Q: What is the target, and where does the binder sit on it?

A: It is OgpAT, a putative acetyltransferase from Oceanicola granulosus. The site is mostly helical, with a few loop residues, and a 91-residue minibinder meets it through its second and fourth helices.

Q: Here is the target sequence: MASEVVIRRATAADHGDLCRVCLLTGDSGRDASSREDDPTLLGMIYAVPYQVGAPDFAFVLEDAEGVCGYLLGAPDTLSFQHFLEKEWLPPLRAGLTDPGPDPAAWQGSDWARDAIHRPPALPPIDLAAYPAHGHIDLLPRAQGRGVGSRAMDHLEAALAAAGAPGMHLQVSPENPRALGFYEHRGFRELCRSEDEVVVGRRLLDE

And here is the starting binder: MEEEEILEEFKKMLENSPPEVRGFFLDLYKFPFKVDPSVKEEEVSVEDLFKAALKIADNPALKIVYIFIFKRQFGEDSPAAKAFKRIMESR

Predicted structure:
Amino acid sequence: MASEVVIRRATAADHGDLCRVCLLTGDSGRDASSREDDPTLLGMIYAVPYQVGAPDFAFVLEDAEGVCGYLLGAPDTLSFQHFLEKEWLPPLRAGLTDPGPDPAAWQGSDWARDAIHRPPALPPIDLAAYPAHGHIDLLPRAQGRGVGSRAMDHLEAALAAAGAPGMHLQVSPENPRALGFYEHRGFRELCRSEDEVVVGRRLLDE
Amino acid sequence: MEEEEILEEFKKMLENSPPEVRGFFLDLYKFPFKVDPSVKEEEVSVEDLFKAALKIADNPALKIVYIFIFKRQFGEDSPAAKAFKRIMESR
């Protein structure tokens, strides 16, 4: 039988693989390695903080070749935002040069350094209806064969069990594969900007 | 302070700490490397754990974040946290 993908809780031992998967999928689902000058920064923004701040909702996908994806969430986006602002971002900023606010001066990973120094606002959606959120990134070898749906079923079940009535995800408009995947799963568009589409789904039948 | 002196402080920290502290450094040893499946965790040398910690310390952002993570896990004012901070800041 081809290598089976297993979903398991992420631990601190997985931080390197979280950063690696985040990098290899970090350009609207494509490999961002050639763009980034620090291979750990994307993971330190978008992946590792979930294992540290919301470990009950941080999972990896693993096959015989190792970690091939992750699924990450938080049942209450406002509480998780408080963790990021109060606990996670200050030490991360302390080790990073502030590239300044002018994108014309940015090189390499400066866009990510800017986002750490000046985090974007939460999306303008109904957080009472969609308080949870998630991230999923899969390496090419884990795509297909229903693996994405199994991963989302697992995350949605965990978030629903924690009492979240709905969830949202932020997706690049330049990632049609992800947009099609969420549409097929019954997610609907909640809002859109130049840089992201926010999709959401109710988790409880009320 | 020279690397040999820092290594001796690292060894003393591990000897005086609960086994979970060695586990933390084993997690750092795996970052960003794939672990050779033939290598058993109990066979990873203290010197290899130390070198891995110094690799993390050479990245300024990771240094500060992993000091924060260590303190969160083992206590802000614990002897292990104070020793770890000194070791990481040696770089």
């Amino acid at each position: 039988m081809a290598s089976e993908v297993v979903i398991r809780r992420a631990t601190a031992a997985d931080h390197g693989d979280l950063c690696r998967v985040c990098l290899l999928t970090g350009d609207s689902g494509r490999d961002a390695s050639s763009r980034e000058d620090d291979p750990t920064l994307l993971g330190m923004i978008y992946a590792v903080p979930y294992q540290v701040g919301a470990p009950d909702f941080a999972f990896v996908l693993e096959d015989a070749e190792g970690v091939c994806g992750y699924l990450l969430g938080a049942p209450d986006t406002l509480s998780f935002q408080h963790f990021l602002e109060k606990e996670w971002l200050p030490p991360l900023r302390a080790g990073l040069t502030d590239p300044g606010p002018d994108p014309a001066a940015w090189q390499g990973s400066d866009w990510a350094r800017d986002a750490i120094h000046r985090p974007p606002a939460l999306p303008p959606i109904d957080l009472a209806a969609y308080p949870a959120h998630g991230h999923i990134d899969l390496l090419p070898r884990a795509q297909g064969r229903g693996v994405g749906s199994r991963a989302m079923d697992h995350l949605e079940a965990a978030l629903a069990a924690a009492g979240a009535p709905g969830m949202h995800l932020q997706v690049s408009p330049e990632n049609p594969r992800a947009l099609g995947f969420y549409e097929h799963r019954g997610f609907r568009e909640l809002c859109r900007s130049e840089d992201e589409v926010v999709v959401g789904r109710r988790l409880l039948d009320e | 302070m020279e690397e040999e002196e820092i290594l001796e402080e690292f060894k003393k920290m591990l000897e005086n700490s609960p086994p979970e502290v060695r586990g933390f450094f084993l997690d750092l040893y795996k970052f960003p490397f794939k672990v050779d499946p033939s290598v058993k965790e109990e066979e990873v040398s203290v010197e290899d754990l130390f070198k891995a910690a110094l690799k993390i310390a050479d990245n300024p952002a990771l240094k500060i974040v992993y000091i924060f993570i260590f303190k969160r896990q083992f206590g802000e004012d614990s002897p292990a946290a104070k020793a770890f901070k000194r070791i990481m800041e040696s770089r």

How are variants judged?

A: All structures and outcomes are computed predictions, not laboratory measurements. Each variant is compared with the template, meaning the best design so far.

Q: Are Phe31Gln, Pro60Asn and Ile64Tyr together harmful or helpful to the complex?

A: Harmful, by prediction. Phe31 rests against the target's His15, Gly16, Cys19 and Thr40, whereas glutamine only grazes that area. Asn60 and Tyr64 keep the old contacts at their positions, so the missing ring is a plausible cause, even though binder Phe33 gains contacts nearby.

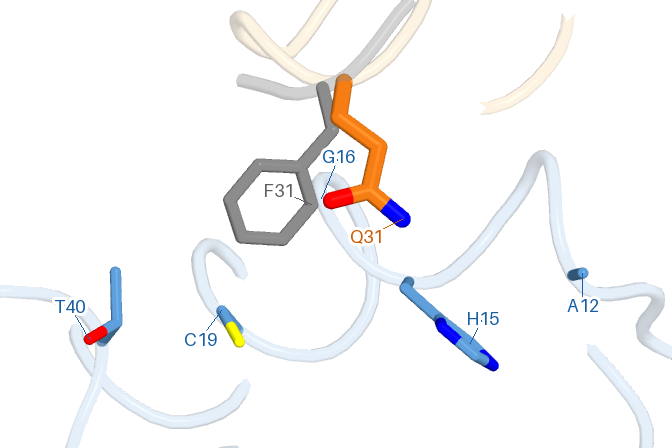
Phe31Gln, old side chain gray and new orange, with target His15, Gly16, Cys19 and Thr40 in blue. Only one of the repeated predictions is pictured each time, with dashes for its possible hydrogen bonds; the discussion ignores those that don't recur across predictions.

Q: Suppose Pro60Tyr, Ala61Ser and Val65Trp were introduced. What would happen to binding?

A: It would probably weaken greatly, and no reliable pose emerges. Val65 sits among the target's Met44, Trp88, Pro91 and Leu92, where tryptophan may be too large, though the other changes could contribute.

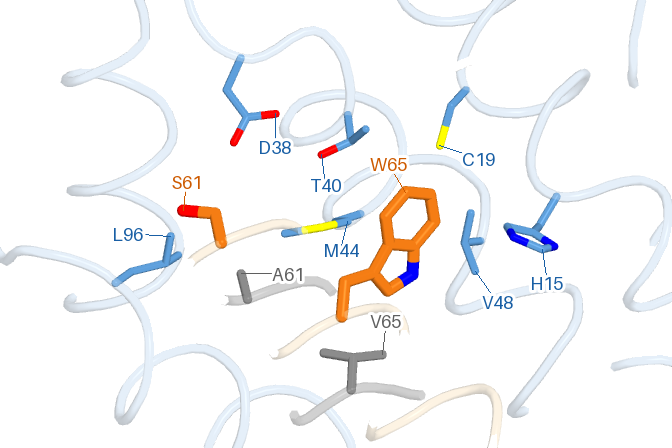
Val65Trp and Ala61Ser, with target Thr40, Met44, Val48 and Leu96.

Q: Should I expect Asp27Ser, Ile64Arg and Val65Tyr to leave binding intact, or change it?

A: Expect a large change for the worse. The binder cannot be placed with confidence. Another large ring at 65 may crowd the target, and arginine brings charge to a position that faced the target's nonpolar Pro91 and Ala94.

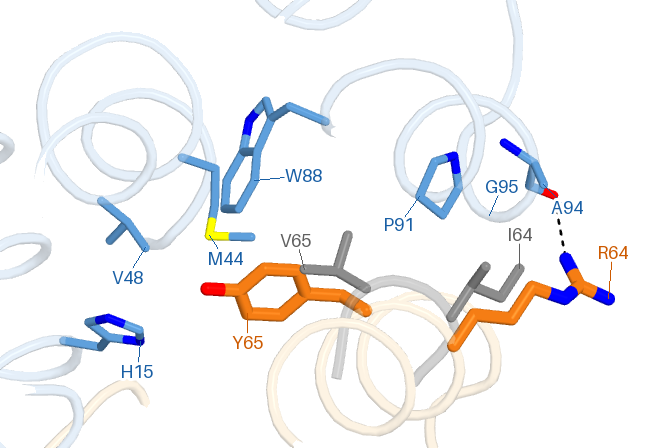
Val65Tyr and Ile64Arg, with target Met44, Trp88, Pro91 and Ala94.

Q: Do Ile64Gly, Val65Gly and Arg72Lys harm or help?

A: They are predicted to help, and this variant becomes the template. The glycines make little contact, and Lys72 trades arginine's salt bridge to target Glu87 for packing against target Val52. Binder Tyr66 and Phe68 now reach the target's Met44 and Phe83, respectively. Removing bulk may let these rings settle in, but no single change can take the credit.

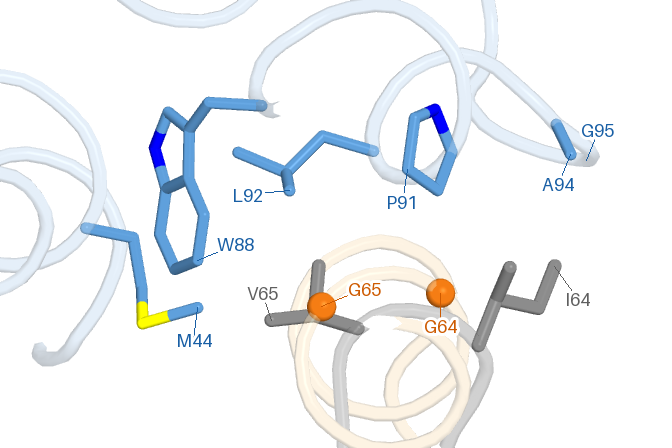
Val65Gly and Ile64Gly, with target Met44, Trp88, Pro91 and Leu92.

Q: What would happen with Phe31His, Pro60Arg and Gly65Tyr?

A: Binding would likely fall sharply. With no dependable pose, the cause is uncertain, but the variant both puts bulk at 65 and makes the ring at 31 more polar.

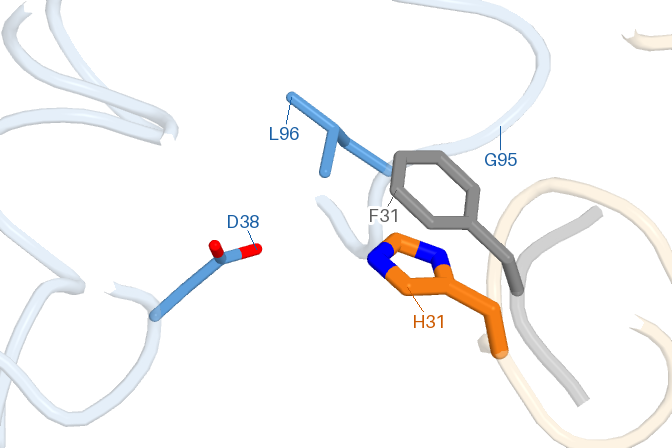
Phe31His, with the old binder overlaid on the new pose, and target Asp38, Gly95 and Leu96.

Q: Would Gly65Met, Phe68His and Lys72Leu leave binding intact?

A: No, predicted binding is far worse, and the binder's placement is uncertain. In the template, Phe68 lies against the target's Phe83, Glu87, Trp88 and Pro91. Histidine may suit that largely hydrophobic patch poorly, while methionine may overfill the space at 65.

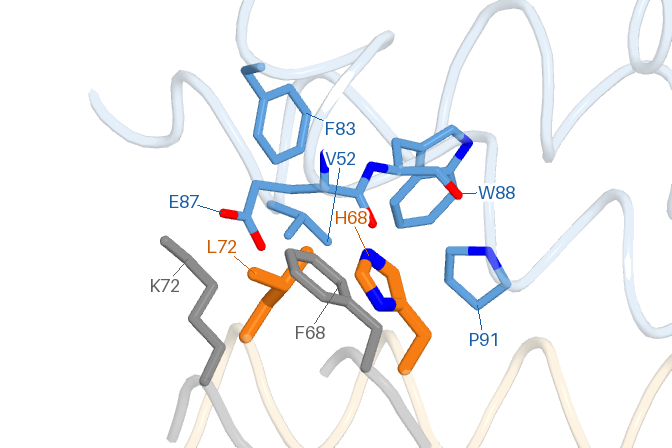
Phe68His and Lys72Leu, with target Val52, Phe83, Glu87 and Trp88.

Q: Is the combination of Phe31Asn, Ile69Ser and Lys72Tyr harmful or helpful?

A: Very harmful in the prediction, which offers no trustworthy pose. Ile69 normally covers the target's Val52 and Trp88, so small polar residues there and at 31 probably strip hydrophobic packing from both binding helices.

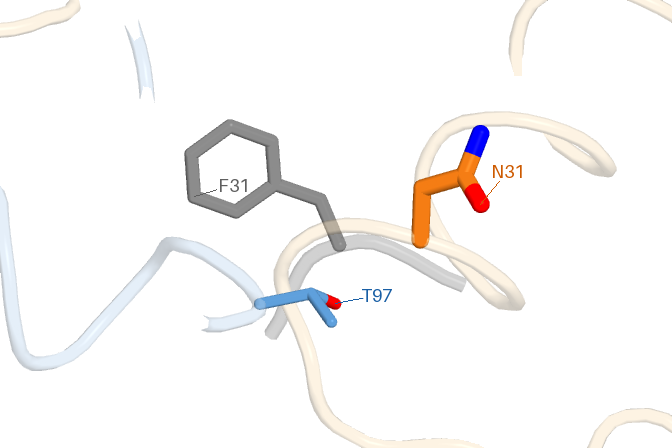
Phe31Asn, with the old binder overlaid on the new pose, and target Thr97.

Q: Suppose the template took Asp27Thr and Gly65Val. How would it bind?

A: Probably more weakly. Asp27 simply rests on the target's Ala12 and Ala13, while threonine hydrogen-bonds to the target backbone at Ala13 and Gly16. Val65 regains its original contacts, but binder Tyr66 loses target Met44, and binder Asn59 loses its hydrogen bond to target Asp38. Valine may gain its packing at its neighbors' expense.

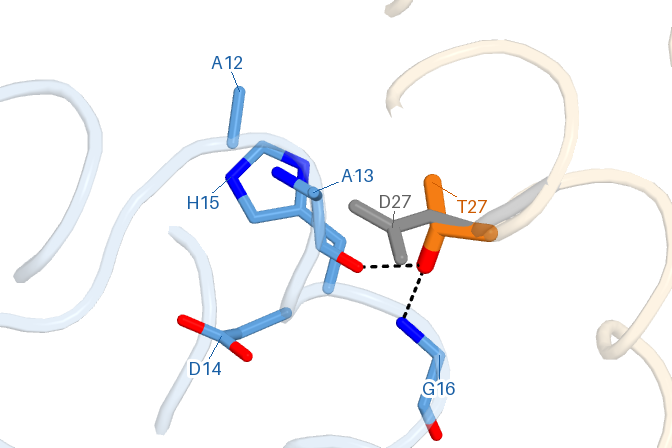
Asp27Thr, with the old binder overlaid on the new pose, and target Ala12, Ala13 and Gly16.

Q: Should I expect Asp27Ser and Lys34Gly to change binding?

A: Yes, for the better by prediction, and both carry forward. Ser27 hydrogen-bonds to the target backbone at Ala13 and Gly16. The pose shifts, moving binder Phe31 from the target's His15 and Thr40 toward its Arg20 and Pro39. Position 34 has no steady target contact before or after, so any effect may come through loop flexibility. Threonine makes the same hydrogen bonds in a poorer variant, so they may not be the whole explanation.

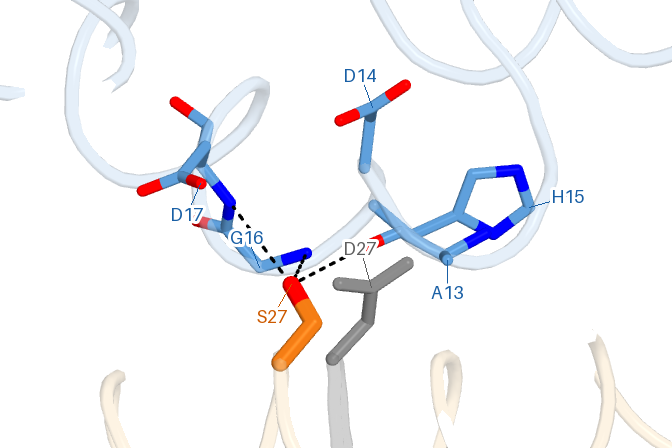
Asp27Ser, with the old binder overlaid on the new pose, and target Ala13, His15 and Gly16.

Q: Are Gly23Ala, Pro60Asp and Phe68Glu harmful or helpful?

A: Severely harmful, as modelled, with no well-defined complex. Glutamate at 68 removes an aromatic ring and would put negative charge near the target's Glu87, a likely penalty, although it is not tested alone.

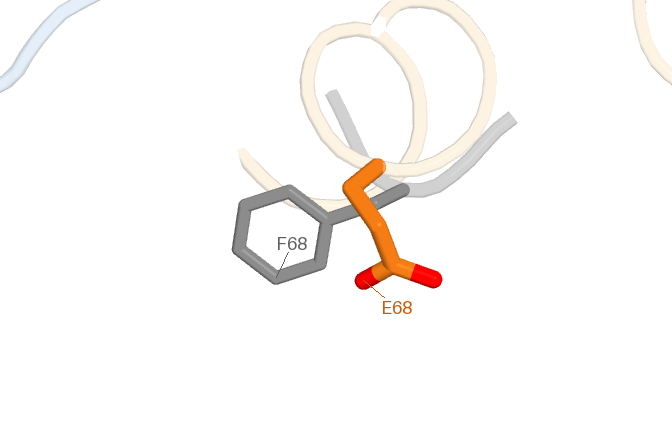
Phe68Glu, with the old binder overlaid on the new pose.

Q: If Phe31Leu and Ser38Pro were introduced, what would happen?

A: Binding would probably weaken. Leu31 keeps target Cys19 but exchanges the target's Arg20 and Pro39 for its Gly16 and Thr40, and binder Phe68 loses target Phe83. Leucine may be an imperfect substitute for a flat ring. Binder position 38 makes no steady contact either way, though proline could distort its loop.

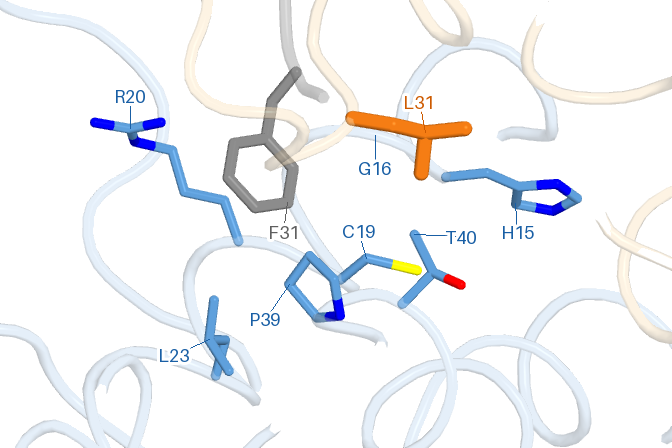
Phe31Leu, with target Gly16, Cys19, Arg20, Pro39 and Thr40.

Q: Would Ser27Gln, Phe31Tyr and Lys72Trp preserve binding, or alter it?

A: They are predicted to make it much worse. The binder adopts a different pose, with Gln27 and Tyr31 against target Pro90. Lys72 had packed against target Val52 and paired with target Glu87, whereas tryptophan lies by the target's Asp38, Thr40 and Met44. The larger side chains may not fit the previous arrangement.

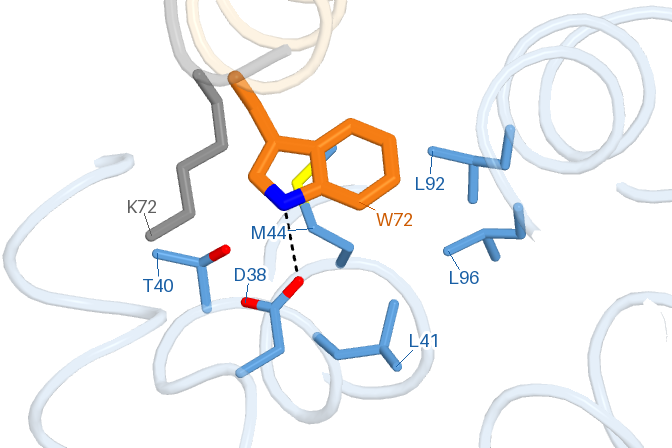
Lys72Trp, with the old binder overlaid on the new pose, and target Asp38, Thr40 and Met44.

Q: Do Phe31Asp and Pro32Val hurt or help the complex?

A: They hurt it badly in the prediction, leaving no credible pose. Phe31 and Pro32 together cover the target's Cys19, Arg20, Pro39 and Thr40. A short, charged aspartate probably cannot replace the ring's packing.

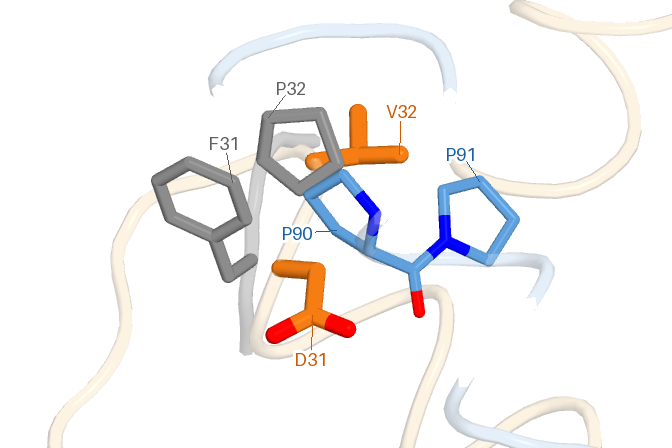
Phe31Asp and Pro32Val, with the old binder overlaid on the new pose, and target Pro90 and Pro91.

Q: Suppose Phe24Leu and Lys72Arg were introduced. What then?

A: Binding would likely improve, and both join the template. Leu24 settles against target Ala12, which phenylalanine only brushed. Arg72 keeps lysine's contacts with the target's Val52 and Glu87, adding a hydrogen bond to the Val52 backbone and packing against target Phe83. Its broad guanidinium group seems suited to doing these jobs together.

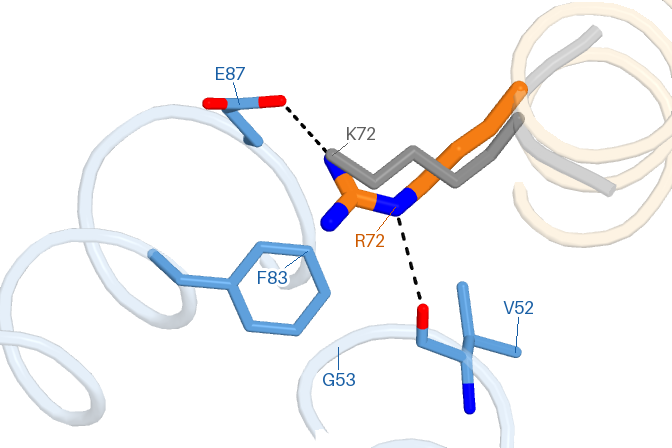
Lys72Arg, with target Val52, Gly53, Phe83 and Glu87.

Q: Should binding stay intact with Phe68Asn, Ile69Leu and Arg72Tyr, or change?

A: Expect it to change for the worse. Asn68 hydrogen-bonds to the target backbone at Glu87 but gives up the target's Phe83 and Trp88. Tyr72 loses arginine's salt bridge and hydrogen bond. Leu69 keeps most of isoleucine's contacts, so the other two changes look more responsible.

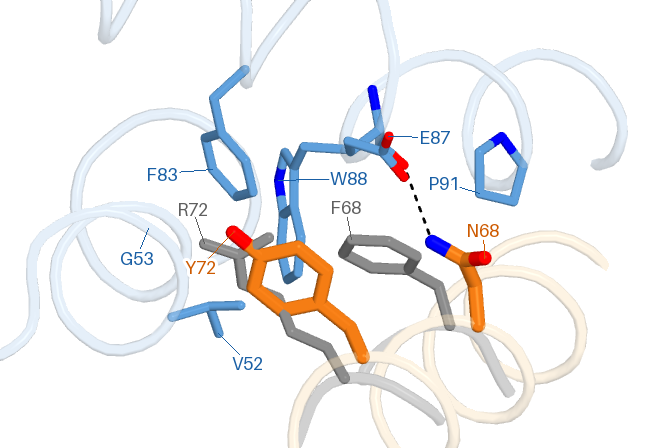
Arg72Tyr and Phe68Asn, with target Val52, Phe83, Glu87 and Trp88.

Q: Are Leu24Phe, Gly64Asn and Ile69Val harmful or helpful?

A: Neither; the prediction is roughly neutral, so the template stays. Phe24 touches the target's Ala12 and His15, and Val69 still reaches its Val52 and Trp88. Asn64 gains a hydrogen bond to the backbone of target Pro91, while binder Phe68 loses contact with that proline. Gains and losses may cancel.

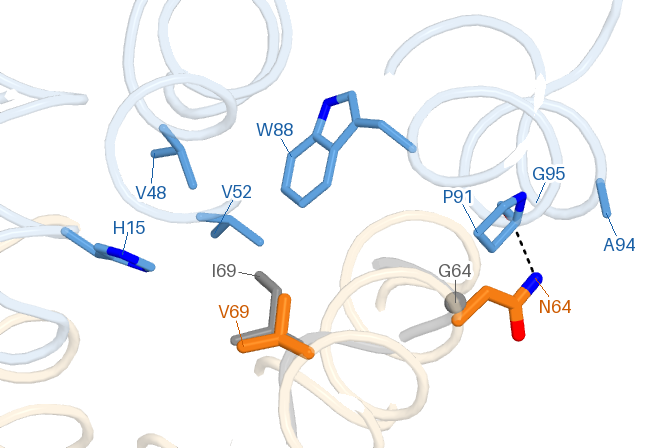
Ile69Val and Gly64Asn, with target Val52, Trp88 and Pro91.

Q: What would Pro32Phe, Gly64Asn and Gln73Leu do to binding?

A: They would likely improve it slightly, and all are kept. Gln73 hardly reached the target, whereas leucine meets its Val52, a sensible hydrophobic match. Asn64 again bonds to the backbone of target Pro91, and Phe32 retains target Thr40 but not Pro39. Any of them could supply the small gain.

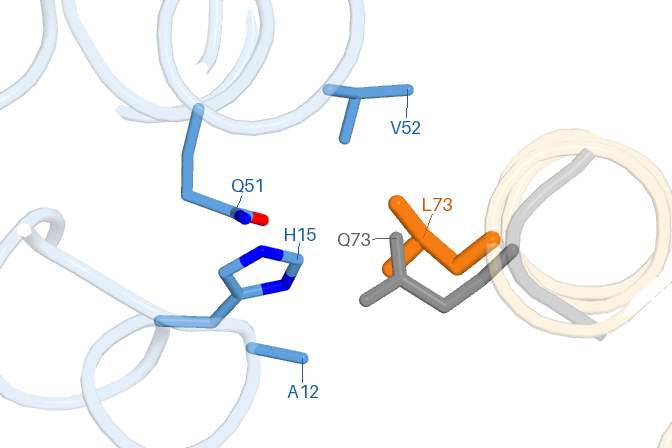
Gln73Leu, with target Ala12, His15, Gln51 and Val52.

Q: Should I expect Gly23His, Phe32His and Asn59Glu to leave binding intact, or change it?

A: Expect it to stay about intact, so these are not adopted. His23 gains packing against target Ala13, and His32 keeps target Thr40. That gain may be offset as Glu59 approaches the like-charged target Asp38 and binder Glu20 loses the target's Thr11 and Ala12.

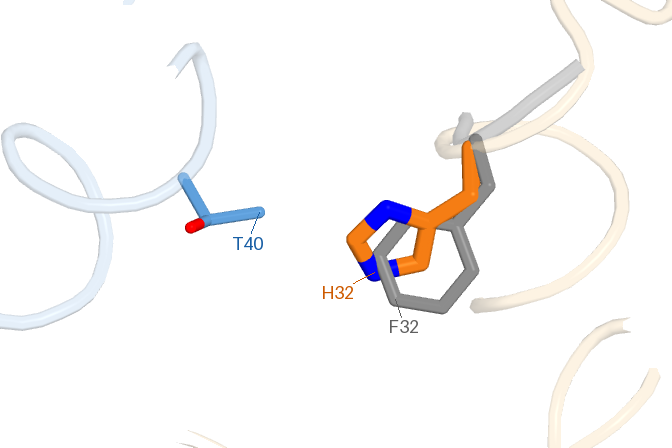
Phe32His, with target Thr40.

Q: Which design is best overall?

A: The one carrying Phe24Leu, Asp27Ser, Pro32Phe, Lys34Gly, Ile64Asn, Val65Gly and Gln73Leu, with its original Arg72 restored. It is predicted to bind far better than the start, through a confidently modelled interface.

Its sequence is: MEEEEILEEFKKMLENSPPEVRGLFLSLYKFFFGVDPSVKEEEVSVEDLFKAALKIADNPALKNGYIFIFKRLFGEDSPAAKAFKRIMESR

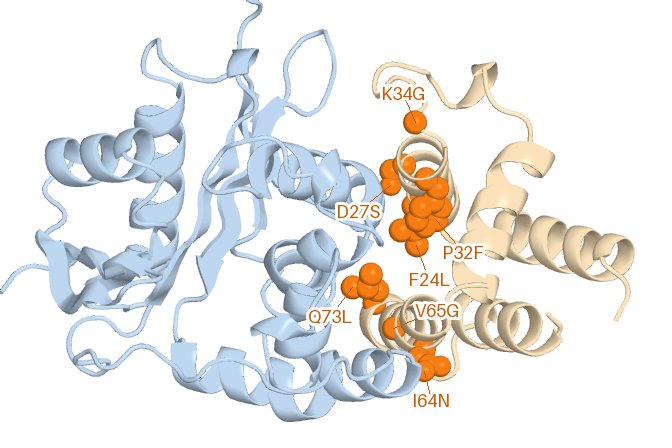
The final complex, target pale blue and binder pale orange, with side chains that differ from the start as orange spheres.

Q: So what does this target want from a binder?

A: On the binder's second helix, the predictions favor phenylalanine at 31 against the target's Cys19, Arg20 and Pro39, serine at 27 to hydrogen-bond to the target backbone, and a hydrophobic residue at 24.

On the fourth helix, they favor glycine at 65, with Tyr66 reaching the target's His15 and Met44. They also favor phenylalanine at 68 against the target's Phe83 and Trp88, aliphatic side chains at 69 and 73 around its Val52, and arginine at 72 to pair with its Glu87. Binder positions 32 and 64 appear more tolerant.

The predictions disfavor bulky residues at 65 and polar or charged replacements at 31 and 68. Because every variant combines changes, each of these preferences remains an inference.